Client: This site on a bacterial aspartate dehydrogenase mixes greasy methionines and valines with charged side chains, across helix, strand and loop. How can an antibody Fv cover the nonpolar parts without stranding the polar groups?

The target: MSKFRIPKTNSVPYDSDKQIAVIKCSICTGEQVAGFKSKEDGHFTEVMLIRDAKDLEMFKKMYKVTEVKKEY

The starting Fv: VH: EVQLVESGAEVKKPGSSVKVSCKASGYTFTDYTIHWVRQAPGQGLEWMGGIVPGFDNTYYAQKFQGRVTITADESTSTAYMELSSLRSEDTAVYYCARVSNEPPLIMDVWGQGTTVTVSS VL: QSALTQPASVSGSLGQSVTISCTGTSSGGGSFGGVSWYQQHPGKAPNLMIYETDRLSGVSNRFSGSKSGNTASLTISGLQAEDEADYYCSSVPYLFIFVFGGGTKLTVL

Structure prediction before any mutation:
Amino acid sequence: MSKFRIPKTNSVPYDSDKQIAVIKCSICTGEQVAGFKSKEDGHFTEVMLIRDAKDLEMFKKMYKVTEVKKEY
Amino acid sequence: EVQLVESGAEVKKPGSSVKVSCKASGYTFTDYTIHWVRQAPGQGLEWMGGIVPGFDNTYYAQKFQGRVTITADESTSTAYMELSSLRSEDTAVYYCARVSNEPPLIMDVWGQGTTVTVSS
Amino acid sequence: QSALTQPASVSGSLGQSVTISCTGTSSGGGSFGGVSWYQQHPGKAPNLMIYETDRLSGVSNRFSGSKSGNTASLTISGLQAEDEADYYCSSVPYLFIFVFGGGTKLTVL
Repeated sequence: MSKFRIPKTNSVPYDSDKQIAVIKCSICTGEQVAGFKSKEDGHFTEVMLIRDAKDLEMFKKMYKVTEVKKEY
Repeated sequence: EVQLVESGAEVKKPGSSVKVSCKASGYTFTDYTIHWVRQAPGQGLEWMGGIVPGFDNTYYAQKFQGRVTITADESTSTAYMELSSLRSEDTAVYYCARVSNEPPLIMDVWGQGTTVTVSS
Repeated sequence: QSALTQPASVSGSLGQSVTISCTGTSSGGGSFGGVSWYQQHPGKAPNLMIYETDRLSGVSNRFSGSKSGNTASLTISGLQAEDEADYYCSSVPYLFIFVFGGGTKLTVL
């Protein structure tokens, strides 16, 4: 237990040169999912549910995102 | 040394509530989230929810939404899980586990488990 | 009911290899990713073994993880008596949200 270490692995990186932070909004359910969209091919990687302002502030702080664009 | 120490075993009647504590030590409490996982006798692991201390964001599995409340007290480095409207099916061992605030999100340290028995 | 499907049991003889599968279903949203493997001996808390394909420090190289599509696999080679335990996969469909597989009992013959 005392020598337990977190593996050094590929976590989900954010590369602002190649990706845009986006919130995808469902019109049917009102659900919002924050994630990253590739600037090259538009592929969206879902990261985090955004249920309220606290979730959004946590997402921004954790990934050092200053502005997030909503998409429907 | 990193440790999560849970409160002692509980025997409860149906319809009552239980509150299990999880005292963390050996690390900066607000650098990790605390999650609750239960295991009924002879059954698998079941994630119940978690809390991000400092932000106080909480997450609940749909099955427990409305019955479970997870809280944290930074001053004592202790997380709590309260399960209400207990049924016999809630008889289980309740574990707390920590997870880093940043990926990779893994449960790297577990409490010893708290046995909760619900019987008439 | 878990959104991750594991076989209920697997068995193998000493020195053989076994593979435990973990297949994601897409109910409840999110993606199949962030897969971890936990070992649990009777009466003890689960113990983290592998994240994705990476072993934790101190975990034997007889344990390996792999993933293809919506299926992750744990392979244990050179089976030893101490490997007899329950094994669980988990995934992280969204940050701080976890799903566990139903667990697999490994019997060493």

Consultant: Every structure and outcome here comes from a model's prediction of the interface, and nothing is measured in a lab. Antibody residues carry HC for heavy chain or LC for light chain, numbered sequentially along each; unlabelled residues are the target's. Each round is compared with the baseline, the best design so far.

Client: Round one changes HC phenylalanine 55 to asparagine and HC aspartate 56 to arginine. The ring rests on Met58 and Lys61, and the aspartate's backbone hydrogen-bonds to Lys54. What happens?

Consultant: The variant ranks lower, so the start remains the baseline. No reliable pose emerges. Losing the ring or putting positive charge near the target's lysines could be responsible.

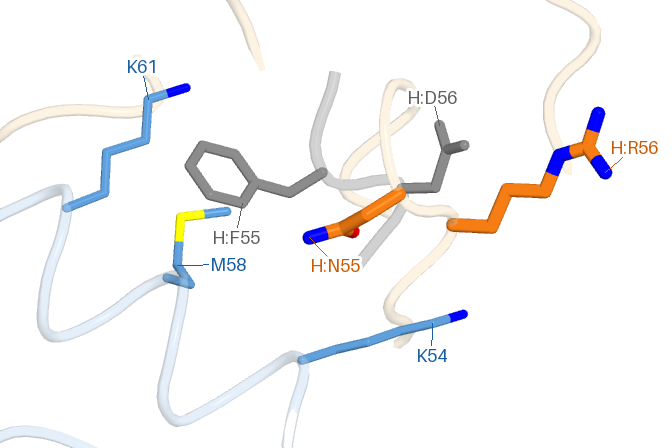
HC phenylalanine 55 to asparagine and HC aspartate 56 to arginine, with old side chains gray, new ones orange, and target Lys54, Met58 and Lys61 blue. Only one of the repeated predictions is pictured each time, with dashes for its possible hydrogen bonds; some don't hold up in repeat predictions, and the text doesn't count them.

Client: What about HC valine 52 to isoleucine with LC leucine 95 to methionine? The valine touches Met58; the leucine touches Met48 and pairs backbones with Val47.

Consultant: The ranking is about level, and neither is kept. Those contacts persist, and LC Met95 also packs against Val47 and Met62. Both positions seem to tolerate a similar nonpolar residue.

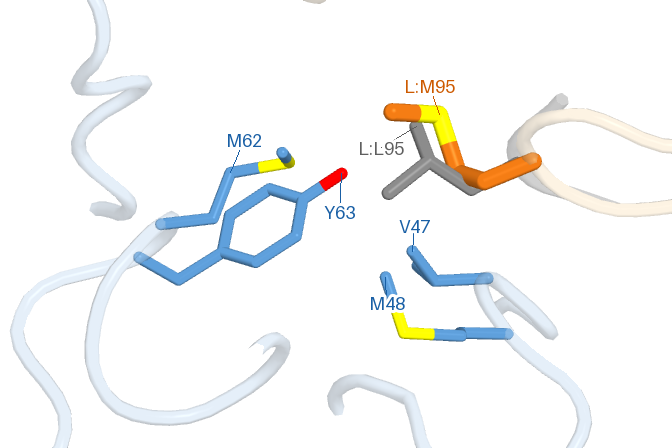
LC leucine 95 to methionine, with Val47, Met48 and Met62.

Client: And HC proline 103 to glutamate? The proline only grazes Val12.

Consultant: That is a far better predicted binder and becomes the baseline. HC Glu103 has no steady partner, but the pose shifts: HC Phe55 reaches Met1, HC Asn101 Phe4 and HC Leu105 Pro7, while two hydrogen bonds to Lys54 go. Removing proline may let the loop settle differently.

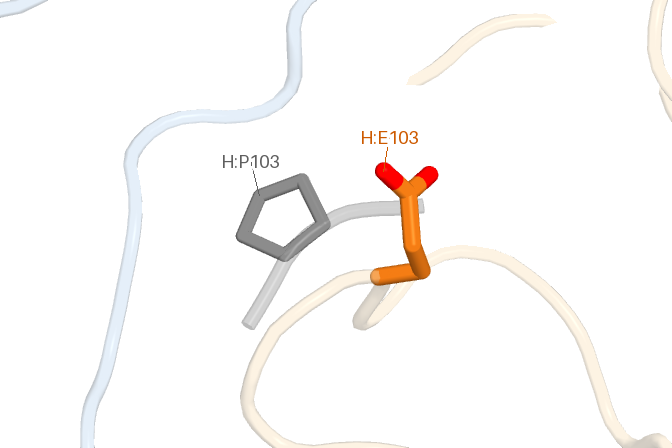
HC proline 103 to glutamate, with the old binder laid onto the new pose.

Client: Next come HC aspartate 31 to tyrosine, HC tyrosine 59 to glutamine, HC glutamate 102 to tyrosine and LC leucine 95 to tyrosine. In order, the old residues contact Ser2, Arg51 and Met58, Arg5, and Val47.

Consultant: They rank far lower and are dropped. In a different pose, HC Tyr31 hydrogen-bonds to Glu46, HC Gln59 brushes Ser11, HC Tyr102 lies on Met48, Leu49 and Arg51, and LC Tyr95 leaves Val47 for Pro13 and Met62. Three new rings may not fit the earlier arrangement.

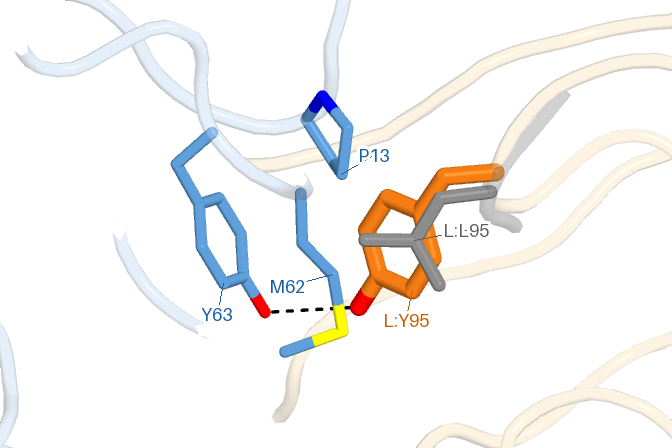
LC leucine 95 to tyrosine, with Pro13, Met62 and Tyr63, the old binder laid onto the new pose.

Client: Round five changes HC asparagine 101 to leucine, LC glycine 33 to lysine, LC proline 93 to arginine and LC tyrosine 94 to phenylalanine. The asparagine touches Ser2 and Phe4, the tyrosine Val33, Glu46 and Leu49, and the others nothing consistently.

Consultant: This set ranks higher, and all four carry forward. The pose shifts, LC Arg93 forms a salt bridge with Glu46, and LC Lys33 hydrogen-bonds to that glutamate's backbone while leaning on Val12. LC Phe94 adds Met48, and HC Leu101 just grazes Met62. Pairing the acid beside a nonpolar patch plausibly helps, though no single substitution can take the credit.

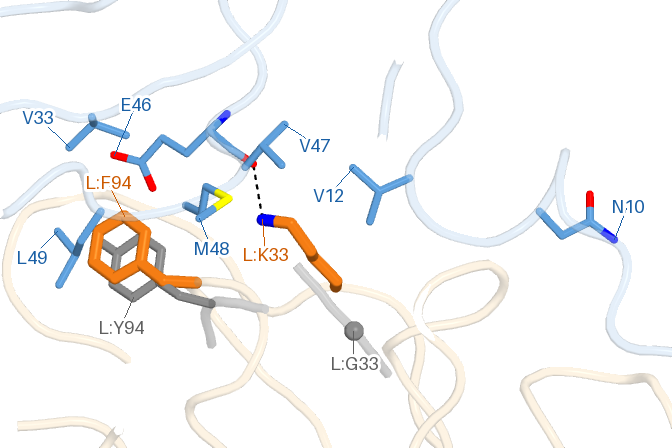
LC tyrosine 94 to phenylalanine and LC glycine 33 to lysine, with Val12, Val33, Glu46, Met48 and Leu49.

Client: How does HC phenylalanine 55 to histidine fare? The ring now lies against Glu57, Met58 and Lys61.

Consultant: It makes little difference, and the baseline stands. Histidine still covers Met58 and Lys61, suggesting that a more polar flat ring can serve on this helix.

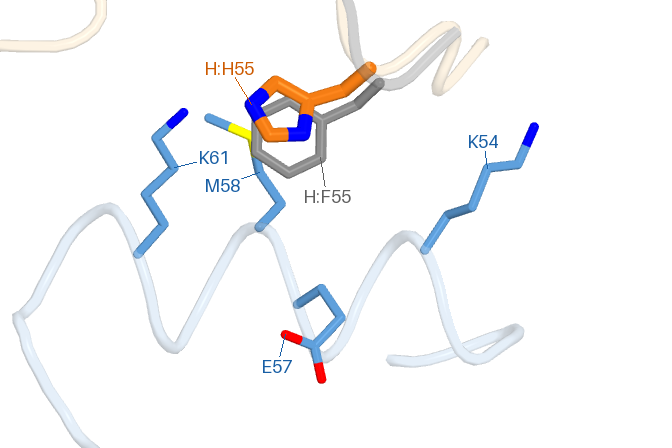
HC phenylalanine 55 to histidine, with Glu57, Met58 and Lys61.

Client: And HC phenylalanine 55 to arginine, at that same helix, with LC lysine 33 to valine? The lysine holds Val12 and the Glu46 backbone.

Consultant: The result is a far poorer predicted binder and is set aside. HC Arg55 keeps Met58 but sits near the positive Lys61, and LC Val33 has no stable contact. Repulsion and the lost hydrogen bond may both contribute.

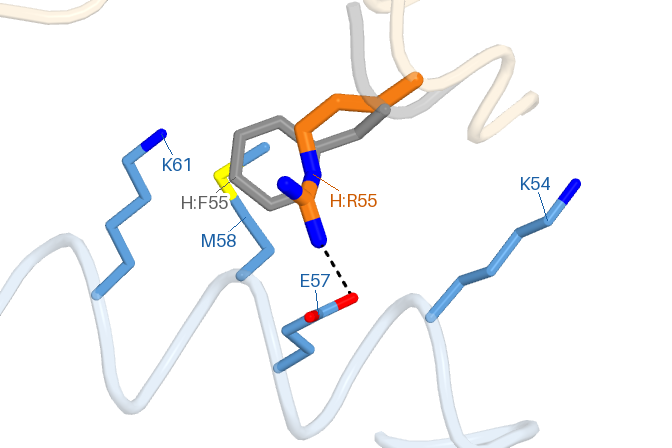
HC phenylalanine 55 to arginine, with Glu57, Met58 and Lys61.

Client: What of HC threonine 33 to serine and HC proline 53 to isoleucine? Neither old residue steadily touches the target.

Consultant: Together they rank higher and join the baseline. The new residues make no steady contact either, so contacts don't explain the gain. A change in loop shape or flexibility is possible.

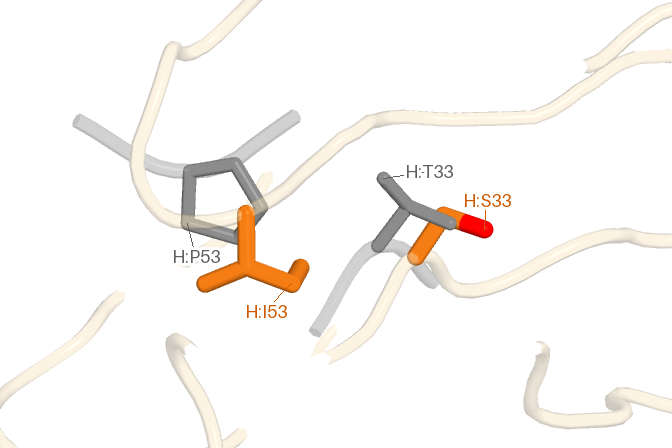
HC threonine 33 to serine and HC proline 53 to isoleucine.

Client: Round nine has HC glutamate 103 to glycine, HC leucine 105 to isoleucine, LC leucine 56 to alanine and LC arginine 93 to lysine. Respectively, these skim Pro7 through Asn10, cover Ser11 and Val12, touch Ile6, and pair with Glu46.

Consultant: It ranks lower, leaving the baseline unchanged. HC Gly103 only skims the target's loop, HC Ile105 keeps just Ser11, LC Ala56 scarcely reaches Ile6, and LC Lys93 loses the salt bridge. Several small losses probably add up.

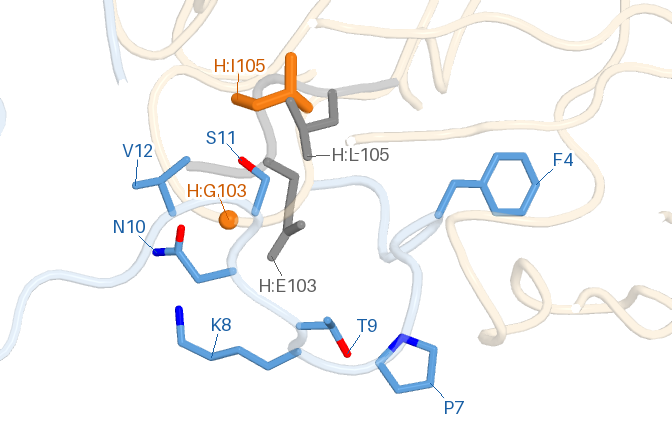
HC glutamate 103 to glycine and HC leucine 105 to isoleucine, with Pro7 through Val12.

Client: Now take HC tyrosine 32 to phenylalanine, HC asparagine 57 to phenylalanine, LC tyrosine 51 to tryptophan and LC phenylalanine 96 to tyrosine. HC Tyr32 has no steady contact, while HC Asn57 hydrogen-bonds to Asp55 and the Lys54 backbone. LC Tyr51 touches Ser11, and LC Phe96 Met58 and Met62.

Consultant: That design ranks far lower and is discarded. Its pose differs, with HC Phe57 on Met48 and Met58, LC Tyr96 on Met48 and bonded to the Leu49 backbone, and the other two unengaged. Phenylalanine cannot replace asparagine's side-chain hydrogen bonds, which may be part of the cost.

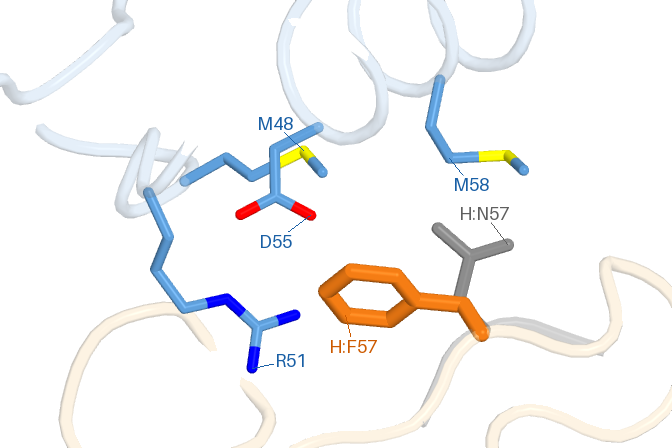
HC asparagine 57 to phenylalanine, with Met48, Asp55 and Met58, the old binder laid onto the new pose.

Client: What about LC glycine 30 to lysine and LC aspartate 54 to valine? The glycine brushes Glu46 and the aspartate rests on Pro7.

Consultant: The ranking hardly moves, so neither is adopted. Both contacts fade, which suggests they contribute little.

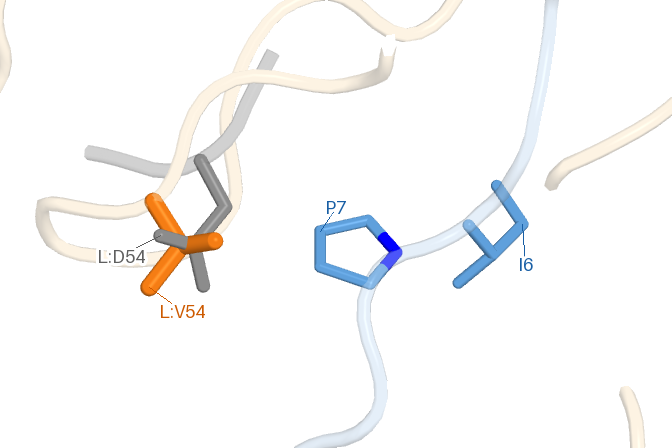
LC aspartate 54 to valine, with Ile6 and Pro7.

Client: And LC lysine 33 to asparagine with LC arginine 93 to lysine? Both old residues engage Glu46, and the lysine also meets Val12.

Consultant: This is a poorer predicted binder, and the baseline holds. Neither replacement keeps a steady contact, and the pose shifts. Asparagine is probably too short, while lysine keeps arginine's charge but lacks its broad hydrogen-bonding head.

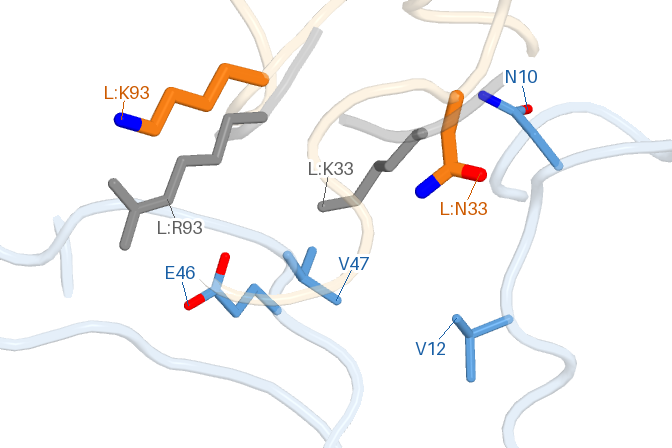
LC lysine 33 to asparagine and LC arginine 93 to lysine, with Val12 and Glu46.

Client: Round thirteen pairs HC glutamate 103 to leucine with LC phenylalanine 94 to tryptophan. The glutamate skims Pro7 through Asn10; the ring covers Val33, Glu46, Met48 and Leu49.

Consultant: The pair ranks far lower and is not kept. LC Trp94 retains those neighbours and even hydrogen-bonds to Glu46, while HC Leu103 grazes Ser11. Elsewhere, packing on Ser11 and Val12 is lost, so either substitution may disturb the fit against that loop.

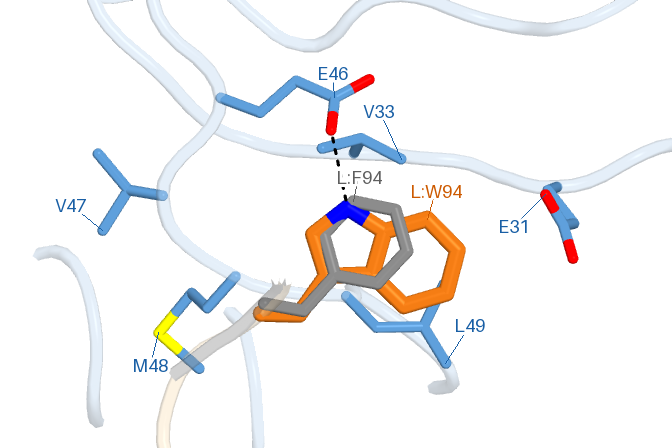
LC phenylalanine 94 to tryptophan, with Val33, Glu46, Met48 and Leu49.

Client: Consider HC phenylalanine 55 to glycine, HC tyrosine 59 to lysine, HC leucine 105 to threonine and LC aspartate 54 to tyrosine. The phenylalanine covers Met58, Lys61 and Met62; the tyrosine, Arg51 and Met58; the leucine, Ser11 and Val12; the aspartate, Pro7.

Consultant: A far poorer predicted binder results, so the baseline stays. The pose is too uncertain to assign contacts. Stripping two rings from around Met58 is a plausible cause.

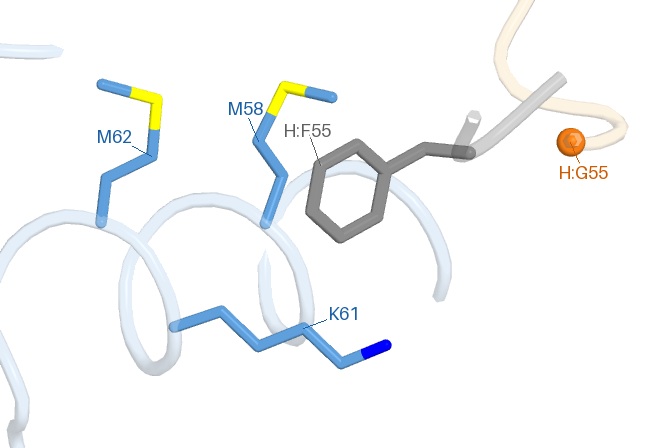
HC phenylalanine 55 to glycine, with Met58, Lys61 and Met62.

Client: What about HC phenylalanine 55 to valine, LC tyrosine 51 to serine, LC aspartate 54 to leucine and LC phenylalanine 94 to tyrosine? In order, they touch the Met58 helix, Ser11, Pro7 and the patch around Met48.

Consultant: They rank lower and are left out. LC Tyr94 keeps its patch, but LC Ser51 and LC Leu54 lose touch, and HC Val55 meets Phe4 instead. Two hydrogen bonds to Lys54 also go, hinting at a looser fit on the helix.

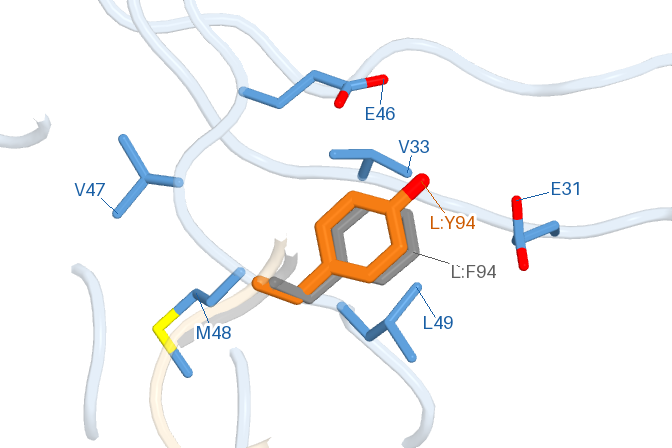
LC phenylalanine 94 to tyrosine, with Val33, Glu46, Met48 and Leu49.

Client: Which design comes out best overall?

Consultant: The baseline from round eight: VH: EVQLVESGAEVKKPGSSVKVSCKASGYTFTDYSIHWVRQAPGQGLEWMGGIVIGFDNTYYAQKFQGRVTITADESTSTAYMELSSLRSEDTAVYYCARVSLEEPLIMDVWGQGTTVTVSS VL: QSALTQPASVSGSLGQSVTISCTGTSSGGGSFKGVSWYQQHPGKAPNLMIYETDRLSGVSNRFSGSKSGNTASLTISGLQAEDEADYYCSSVRFLFIFVFGGGTKLTVL

It carries HC Ser33, HC Ile53, HC Leu101, HC Glu103, LC Lys33, LC Arg93 and LC Phe94. It is a far better predicted binder than the start, with a confidently modelled interface.

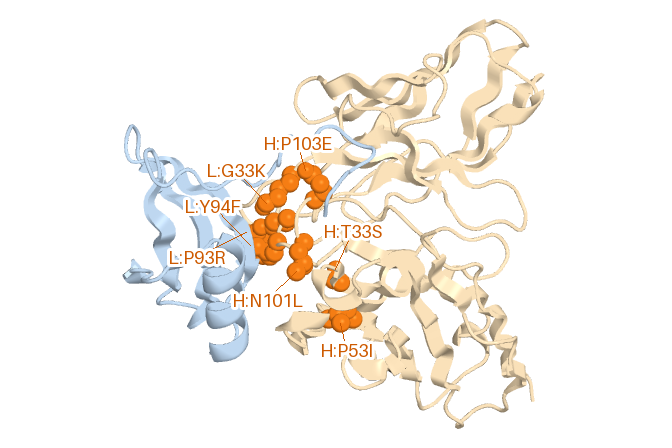
The final complex, target pale blue and binder pale orange, with side chains that differ from the start as orange spheres.

Client: So what does this target want?

Consultant: The predictions favor rings around the Met58 helix: phenylalanine or histidine at HC 55, alongside HC Tyr59 and LC Phe96, with HC Asn57 supplying hydrogen bonds. Along the strand, they favor LC Phe94, leucine or methionine at LC 95 pairing with the Val47 backbone, and the long, positive LC Lys33 and LC Arg93 at Glu46. HC Leu105 covers Ser11 and Val12. Residues without steady contacts matter too: glutamate is favored over proline at HC 103, as is HC Ser33 together with HC Ile53.

They disfavor small or positive residues at HC 55, shorter partners for Glu46, and bulkier rings at HC 57, LC 94 or LC 95. Those cautions all come from combined substitutions, so each is tentative.